The target is a PIN domain protein from Bacteroidota. Its binding site is a mostly helical surface, with hydrophobic side chains set among polar and charged ones.

Target sequence: MKQKVFADTNVMVDLLAHRVPFYEAAMRLFSLADRGECTIVVSALSFSTTAYLLERKLNYEDLSLVLRQFASIVEIASVDERTVRKSLSATSGFRDIEDAMQHYAALQTGCDAIVTRNVKDFTQADIPVYTPDEFLAKEV

The binder is a nanobody (VHH), and its starting sequence was: QLQLVESGGGLVQAGGSMRLSCAASGTGRVLIGGWHRQAPGKQRELVAKIYLSSTEYDDSVKGRFTISRDNTKNTVYLQMNSLKVEDTAVYYCAASASVFGLDVYWGQGTQVTVSS

Backbone model:
């Protein structure tokens, strides 16, 4: 069984905005999913955040094409009322609502791990958390 | 799969201008485009890169060269101004239809010769 991992919004943005020095690891990570070597899940919320950041640099047609191409290689975790309410729960333990939403999405979609540049933001996670470089090192 | 055809090279006097074109055909729109050059006896080097509308240039050409895209023609351009003899090289277009940049295709190359 190939691994199923959740990638946080920053890793998606690193790839699609070509953020130096992080985009090379993000590119290698998402290339695993493109080749079918792992399943990568992102939150539907990550698309909204990424679109907001990229629309200053891209016209609508290019932005849509980039996001459609990205969507073709990832699984997208939905965001509904339950996602929001669980994320706002006093027992979540997260201080950032977006991180809590992403953690819940990772659990609900059955991810084995979370991949993020900011491992410290996920110290409350119930599953392993790696940077892209750490995850890639395990994949050989 | 992309097929790339460069055009626009030739002989030009130092201080002159020239525009290279790289027309892409096949499946997919060019998302990442680039121009590389190789002078005799030297390694091929990146000159300019474009990711959609974001551009990057080698220091030796900044302010003189401009890379651009035309989505309707699926074509990448390199406008070269204030040309110098050291710009003499074979220029190669590179392109990918993938945001991942893993499937890079190359053109056949076009000679640019700058005479003093």
């Amino acid at each position: 069984m190939k691994q199923k991992v959740f990638a946080d919004t920053n890793v998606m943005v690193d790839l699609l905005a070509h953020r130096v020095p992080f985009y090379e690891a993000a590119m290698r990570l998402f290339s695993l999913a493109d080749r079918g070597e792992c399943t990568i899940v992102v939150s539907a919320l990550s698309f909204s955040t990424t679109a907001y950041l990229l629309e200053r640099k891209l016209n609508y047609e290019d932005l849509s094409l980039v996001l459609r191409q990205f969507a073709s290689i990832v699984e997208i975790a939905s965001v509904d009322e339950r996602t929001v309410r669980k994320s706002l729960s006093a027992t979540s333990g997260f201080r950032d609502i977006e991180d809590a939403m992403q953690h819940y999405a990772a659990l609900q979609t059955g991810c084995d791990a979370i991949v993020t540049r900011n491992v410290k933001d996920f110290t409350q996670a119930d599953i392993p958390v790696y940077t892209p470089d750490e995850f890639l090192a395990k994949e050989v | 799969q992309l097929q790339l055809v460069e055009s626009g090279g030739g002989l030009v006097q130092a201080g002159g201008s020239m525009r290279l074109s790289c027309a892409a055909s096949g499946t997919g729109r060019v998302l990442i485009g680039g121009w590389h050059r190789q002078a005799p006896g030297k390694q091929r080097e990146l000159v300019a890169k474009i990711y959609l509308s974001s551009t990057e240039y080698d220091d030796s050409v900044k302010g003189r060269f401009t890379i651009s895209r035309d989505n309707t023609k699926n074509t990448v351009y390199l406008q070269m101004n204030s040309l110098k003899v050291e710009d003499t090289a074979v220029y190669y277009c590179a392109a990918s239809a993938s945001v991942f940049g893993l499937d890079v295709y190359w053109g056949q190359g076009t000679q640019v010769t700058v005479s003093s």

Residues are numbered sequentially along each chain, not by an antibody scheme. However plausible, all structures and binding effects described here were predicted, not measured.

In the starting model, the binder's CDR3 held target Q69 through backbone hydrogen bonds from A97 and V99, while its F100 lay against target L15, F30 and I73. In CDR2, Y51 met target L16 and H18, and L52 met target L58, D62 and V66. Binder R29, R69 and N71 made polar contacts with target D62.

## Design 1: S53V

Changing binder S53 to valine raised predicted affinity. The serine, in CDR2, had only grazed target K57 and L58, whereas valine nestled against both and reached A17 and L54. A branched nonpolar side chain probably suited this carbon-rich patch. Nearby, binder Y51 switched its hydrogen bond from the target's L16 backbone to H18 and gained contact with Y23. S53V was kept.

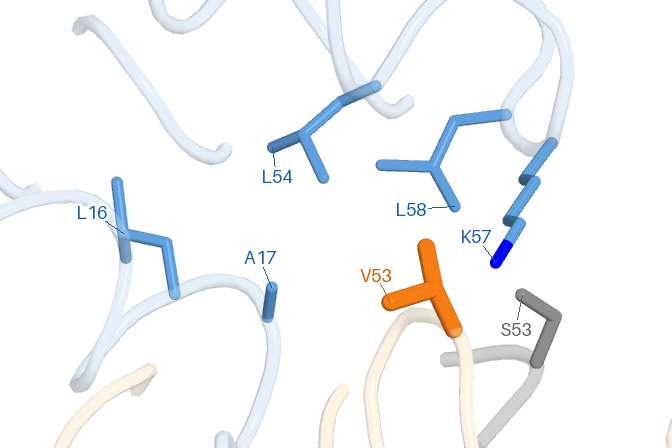
S53V beside target L16, A17, L54, K57 and L58, with the old binder laid onto the new pose (old side chain gray, new orange, target residues blue). These views use one predicted model apiece and draw its polar contacts as dashes; the text follows the consensus of the predictions, so the two can differ.

## Design 2: R29H/L31F/S98L

The predicted effect of R29H/L31F/S98L was about neutral. In CDR1, H29 lost the arginine's salt bridge to target D62, while F31 made fuller contact with target L65 and V66. In CDR3, L98 hardly met the target, and binder D103 came near the like-charged target D34. Gains and losses may have cancelled, and none of the changes was kept.

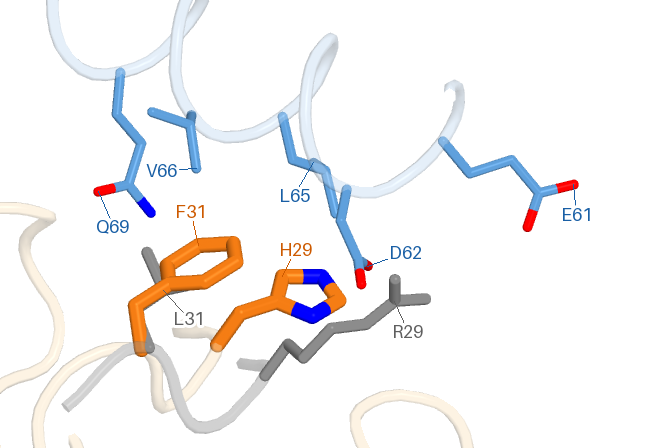
L31F and R29H near target E61, D62, L65, V66 and Q69.

## Design 3: S98N

S98N left predicted affinity essentially unchanged. Like serine, asparagine at this CDR3 position only brushed target Q69, so its amide apparently added nothing useful. Serine stayed.

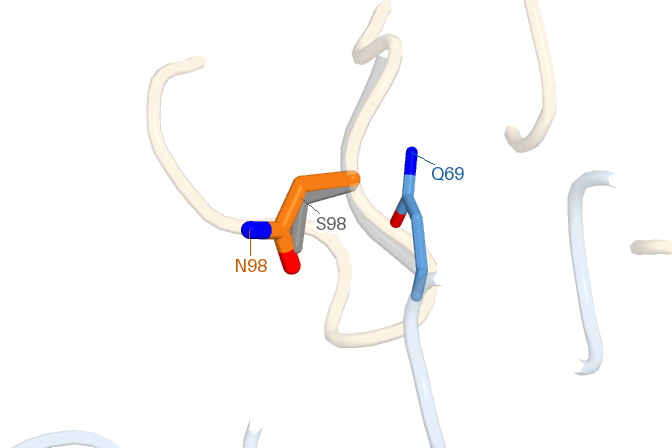
S98N next to target Q69.

## Design 4: F100L

With F100L in CDR3, predicted affinity was much higher. Leucine preserved the ring's contacts with target L15, F30 and I73 and added one with D34. That addition seems small for so large an effect, and the smaller, nonplanar side chain may simply have fitted this hydrophobic patch better. The best design so far now carried S53V/F100L.

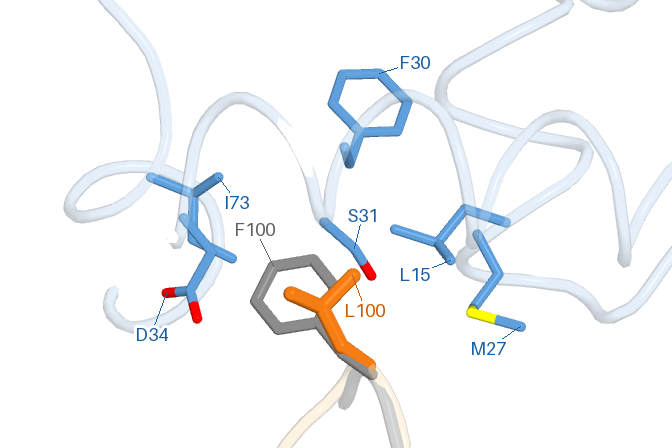
F100L among target L15, M27, F30, S31, D34 and I73.

## Design 5: V99I

V99I made no clear difference to predicted affinity. Isoleucine retained valine's contacts with target L16, V66 and Q69, including the backbone hydrogen bond, and its extra carbon reached F70. This CDR3 position seemed to accept either branched residue, and valine remained.

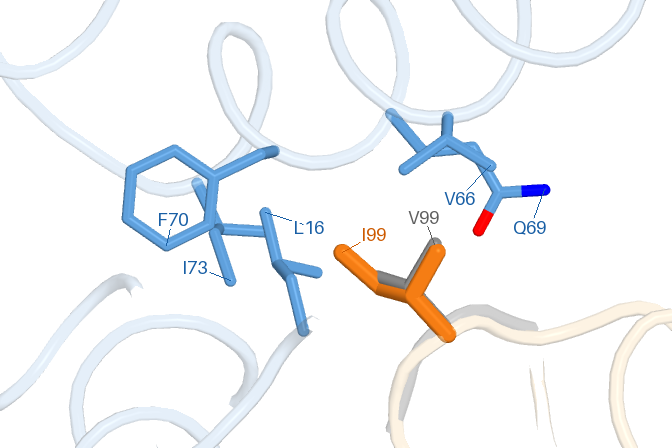
V99I with target L16, V66, Q69, F70 and I73.

## Design 6: A97L/L100F/L102M

The CDR3 changes A97L/L100F/L102M had a strongly negative predicted effect. L97 still bonded to target Q69 through its backbone, and M102, like leucine, scarcely touched target D34. F100 traded target D34 for F70, while binder V53 lost target L54. Given design 4, the returning phenylalanine was the likeliest cause, although it was not isolated here. All three were dropped.

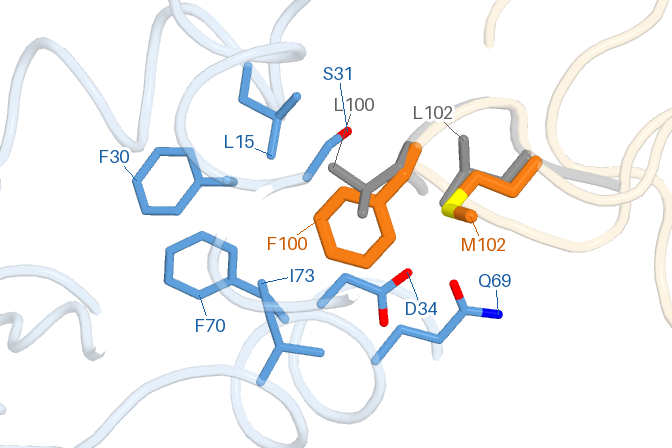
L100F and L102M near target L15, F30, D34, F70 and I73.

## Design 7: L52Y

Predicted affinity was lower with L52Y in CDR2. Tyrosine added target L58 to leucine's contacts with L16 and V66. However, binder V99 lost those same two partners, L16 and V66, and binder V53 lost target L54. The ring may have crowded its neighbors, and it was not kept.

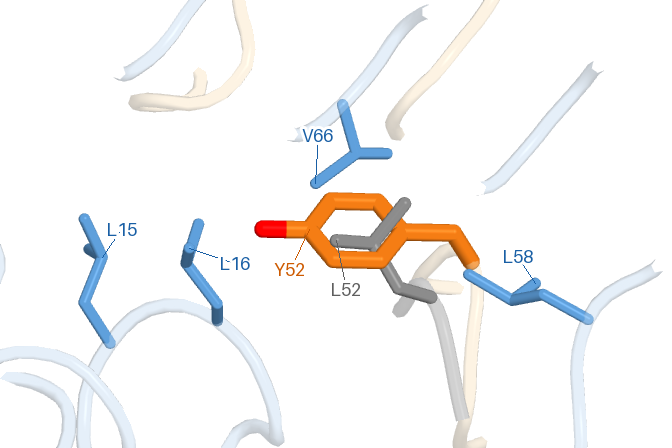
L52Y beside target L15, L16, L58 and V66.

## Design 8: S98P

S98P lowered predicted affinity sharply. Proline lay closer against target Q69 than serine had, but the backbone hydrogen bond from binder A97 to Q69 disappeared, as did the contact between binder V99 and target V66. Since asparagine had been tolerated here, proline's rigid backbone probably distorted CDR3. Serine was retained.

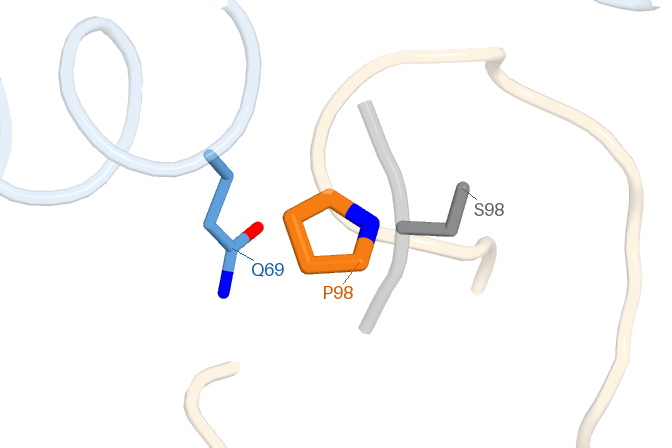
S98P alongside target Q69.

## Design 9: Y51Q

The predicted effect of Y51Q was negative. Tyrosine had hydrogen-bonded to target H18 and rested against both H18 and Y23. Glutamine touched only H18, without the bond, and binder S54 also lost its bond to that histidine. A flexible amide was apparently a poor substitute for the hydroxyl-bearing ring, and tyrosine stayed.

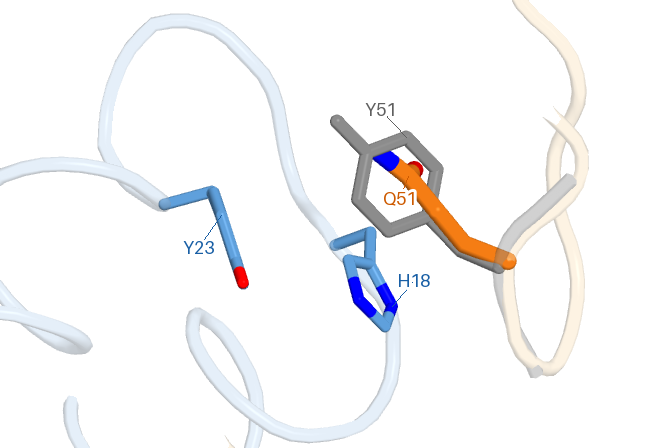
Y51Q with target H18 and Y23.

## Design 10: L52I/V99I/L102R

Together, L52I/V99I/L102R gave higher predicted affinity. I52 added target L58, and I99 added target F70. R102 formed a salt bridge with target D34, which leucine had only skimmed, although binder L100 lost target I73. V99I alone had been neutral, which suggests that the charge pair or I52 helped, but neither was tested separately. All three joined S53V/F100L in the best design so far.

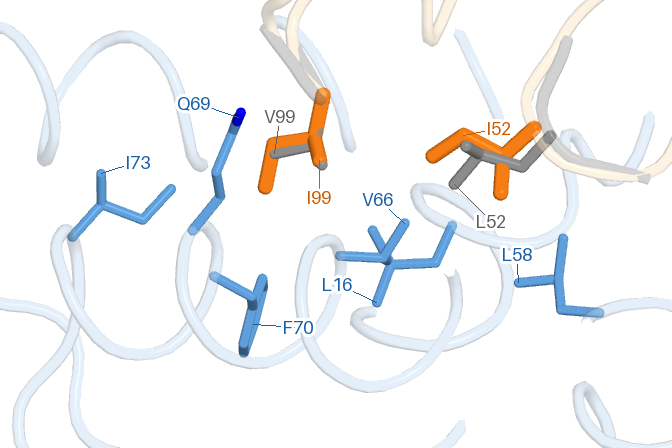
V99I and L52I among target L16, L58, V66, Q69, F70 and I73.

## Design 11: Y51R/S98N/R102L

Y51R/S98N/R102L lowered predicted affinity. R51 still hydrogen-bonded to target H18 but lost Y23, and binder S54 no longer bonded to H18. L102 gave up the salt bridge to target D34, while N98 remained peripheral. The losses at binder positions 51 and 102 were both plausible causes, and the set was discarded.

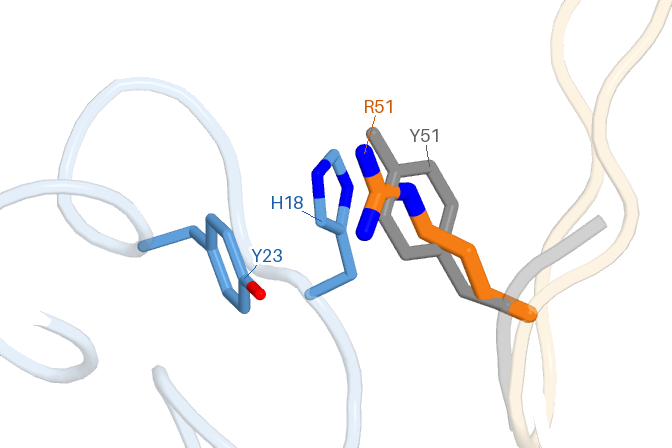
Y51R near target H18 and Y23.

## Design 12: I32V/Y51F/I52L

Predicted affinity was far lower with I32V/Y51F/I52L. F51 kept the ring contacts with target H18 and Y23 but, lacking a hydroxyl, lost the hydrogen bond. L52 held target L58 but not L16 or V66, and V32 in CDR1 lost a faint contact with target Y23. These conservative changes may have loosened the fit jointly, and none was kept.

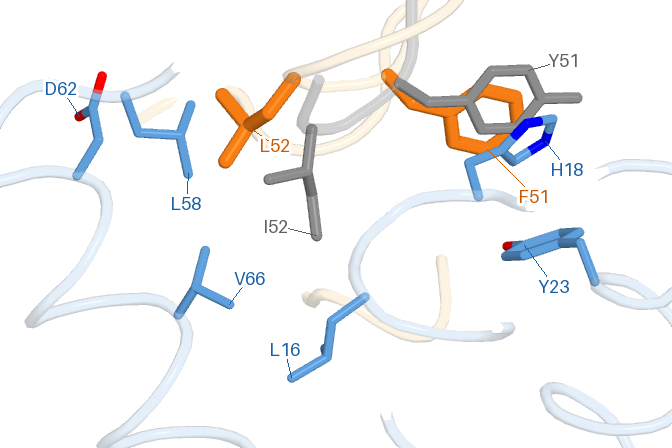
I52L and Y51F with target L16, H18, Y23, L58, D62 and V66.

## Design 13: R29D/A97E/L100W

For R29D/A97E/L100W, the predicted effect was strongly negative. D29 lost the arginine's slight contacts with target D62 and L65, and E97 kept the backbone bond to target Q69. W100 reached target M27 and I73 but left D34. Its bulk may have fitted poorly, as phenylalanine's seemed to, though the new negative charges could also have contributed. The set was not carried forward.

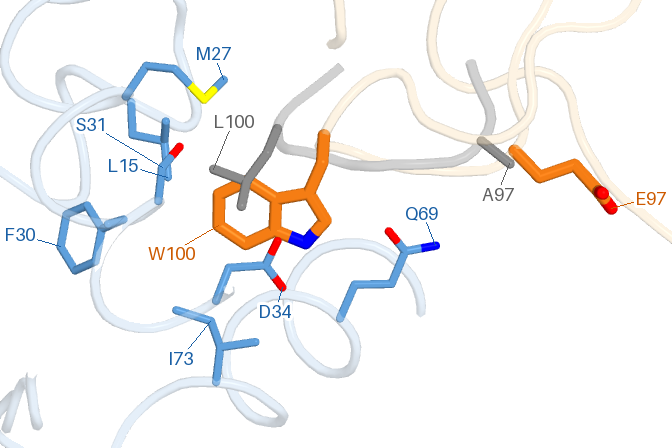
L100W and A97E near target L15, M27, F30, D34, Q69 and I73.

## Design 14: I32A/Y51S/A97S

I32A/Y51S/A97S gave much lower predicted affinity. Neither A32 nor S51 reached target Y23, and target H18 lost its hydrogen bonds from binder positions 51 and 54. S97 preserved the backbone bond to target Q69, so the damage more likely arose around H18 and Y23. These changes were dropped.

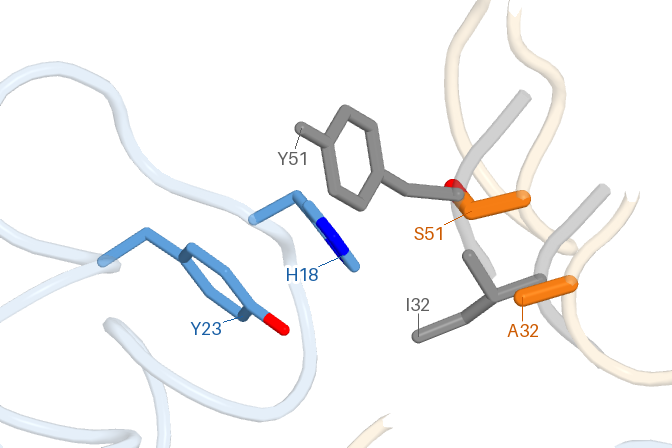
Y51S and I32A beside target H18 and Y23.

## Design 15: I32W

I32W had a negative predicted effect. Tryptophan lay against target Y23, which isoleucine had only just reached, so the contacts did not explain the result. The large ring may have been hard to accommodate in CDR1. Isoleucine remained.

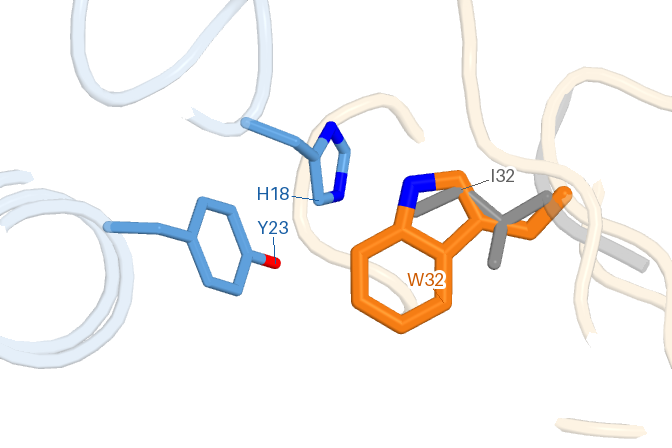
I32W next to target H18 and Y23.

## Design 16: L31F/Y51L/I52F

With L31F/Y51L/I52F, predicted affinity was much lower. F31 moved from target V66 to L65 and Q69, and L51 could not hydrogen-bond to target H18. F52 exchanged target L16 for D62, while binder I99 lost target L16 and V66. This echoed the apparent crowding by tyrosine in design 7, though no single change could be blamed. None was kept.

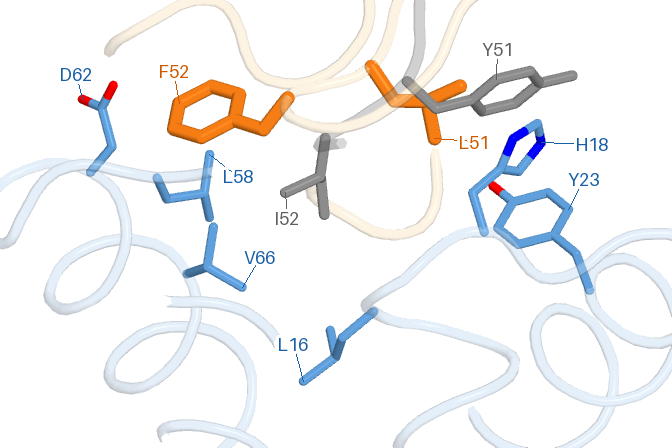
I52F and Y51L among target L16, H18, Y23, L58, D62 and V66.

## What the predictions favor

Design 10 was the best overall, with much higher predicted affinity than the start and a confidently modelled interface. It carried L52I/S53V/V99I/F100L/L102R.

Final sequence: QLQLVESGGGLVQAGGSMRLSCAASGTGRVLIGGWHRQAPGKQRELVAKIYIVSTEYDDSVKGRFTISRDNTKNTVYLQMNSLKVEDTAVYYCAASASILGRDVYWGQGTQVTVSS

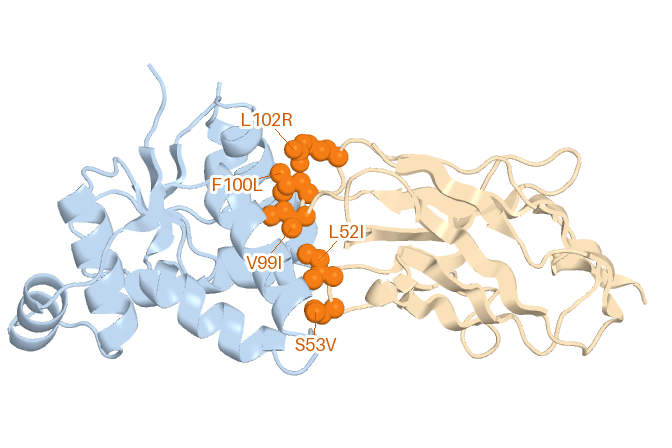
The final complex, with the target pale blue, the binder pale orange and side chains that differ from the start as orange spheres.

The predictions favor an interface carried by aliphatic side chains in CDR2 and CDR3. The clearest cases, each tested alone, are leucine at binder position 100, against target L15 and F30, and valine at 53, against target A17, L54, K57 and L58. Isoleucine at 52 and valine or isoleucine at 99 cover target L16 and V66.

Around this core, the models favor specific polar partners. Binder Y51 offers a ring to target Y23 and, like binder S54, a hydrogen bond to target H18. The binder's backbone at 97 and 99 holds target Q69, and framework N71 bonds to target D62. Arginine at 102 pairs with target D34, although its benefit was seen only in combination.

The predictions argue against aromatic residues at binder positions 52 and 100, tryptophan at 32, proline at 98 and replacing Y51. They favor side chains that fit while preserving their neighbors' contacts and hydrogen bonds over ones that simply touch more of the target.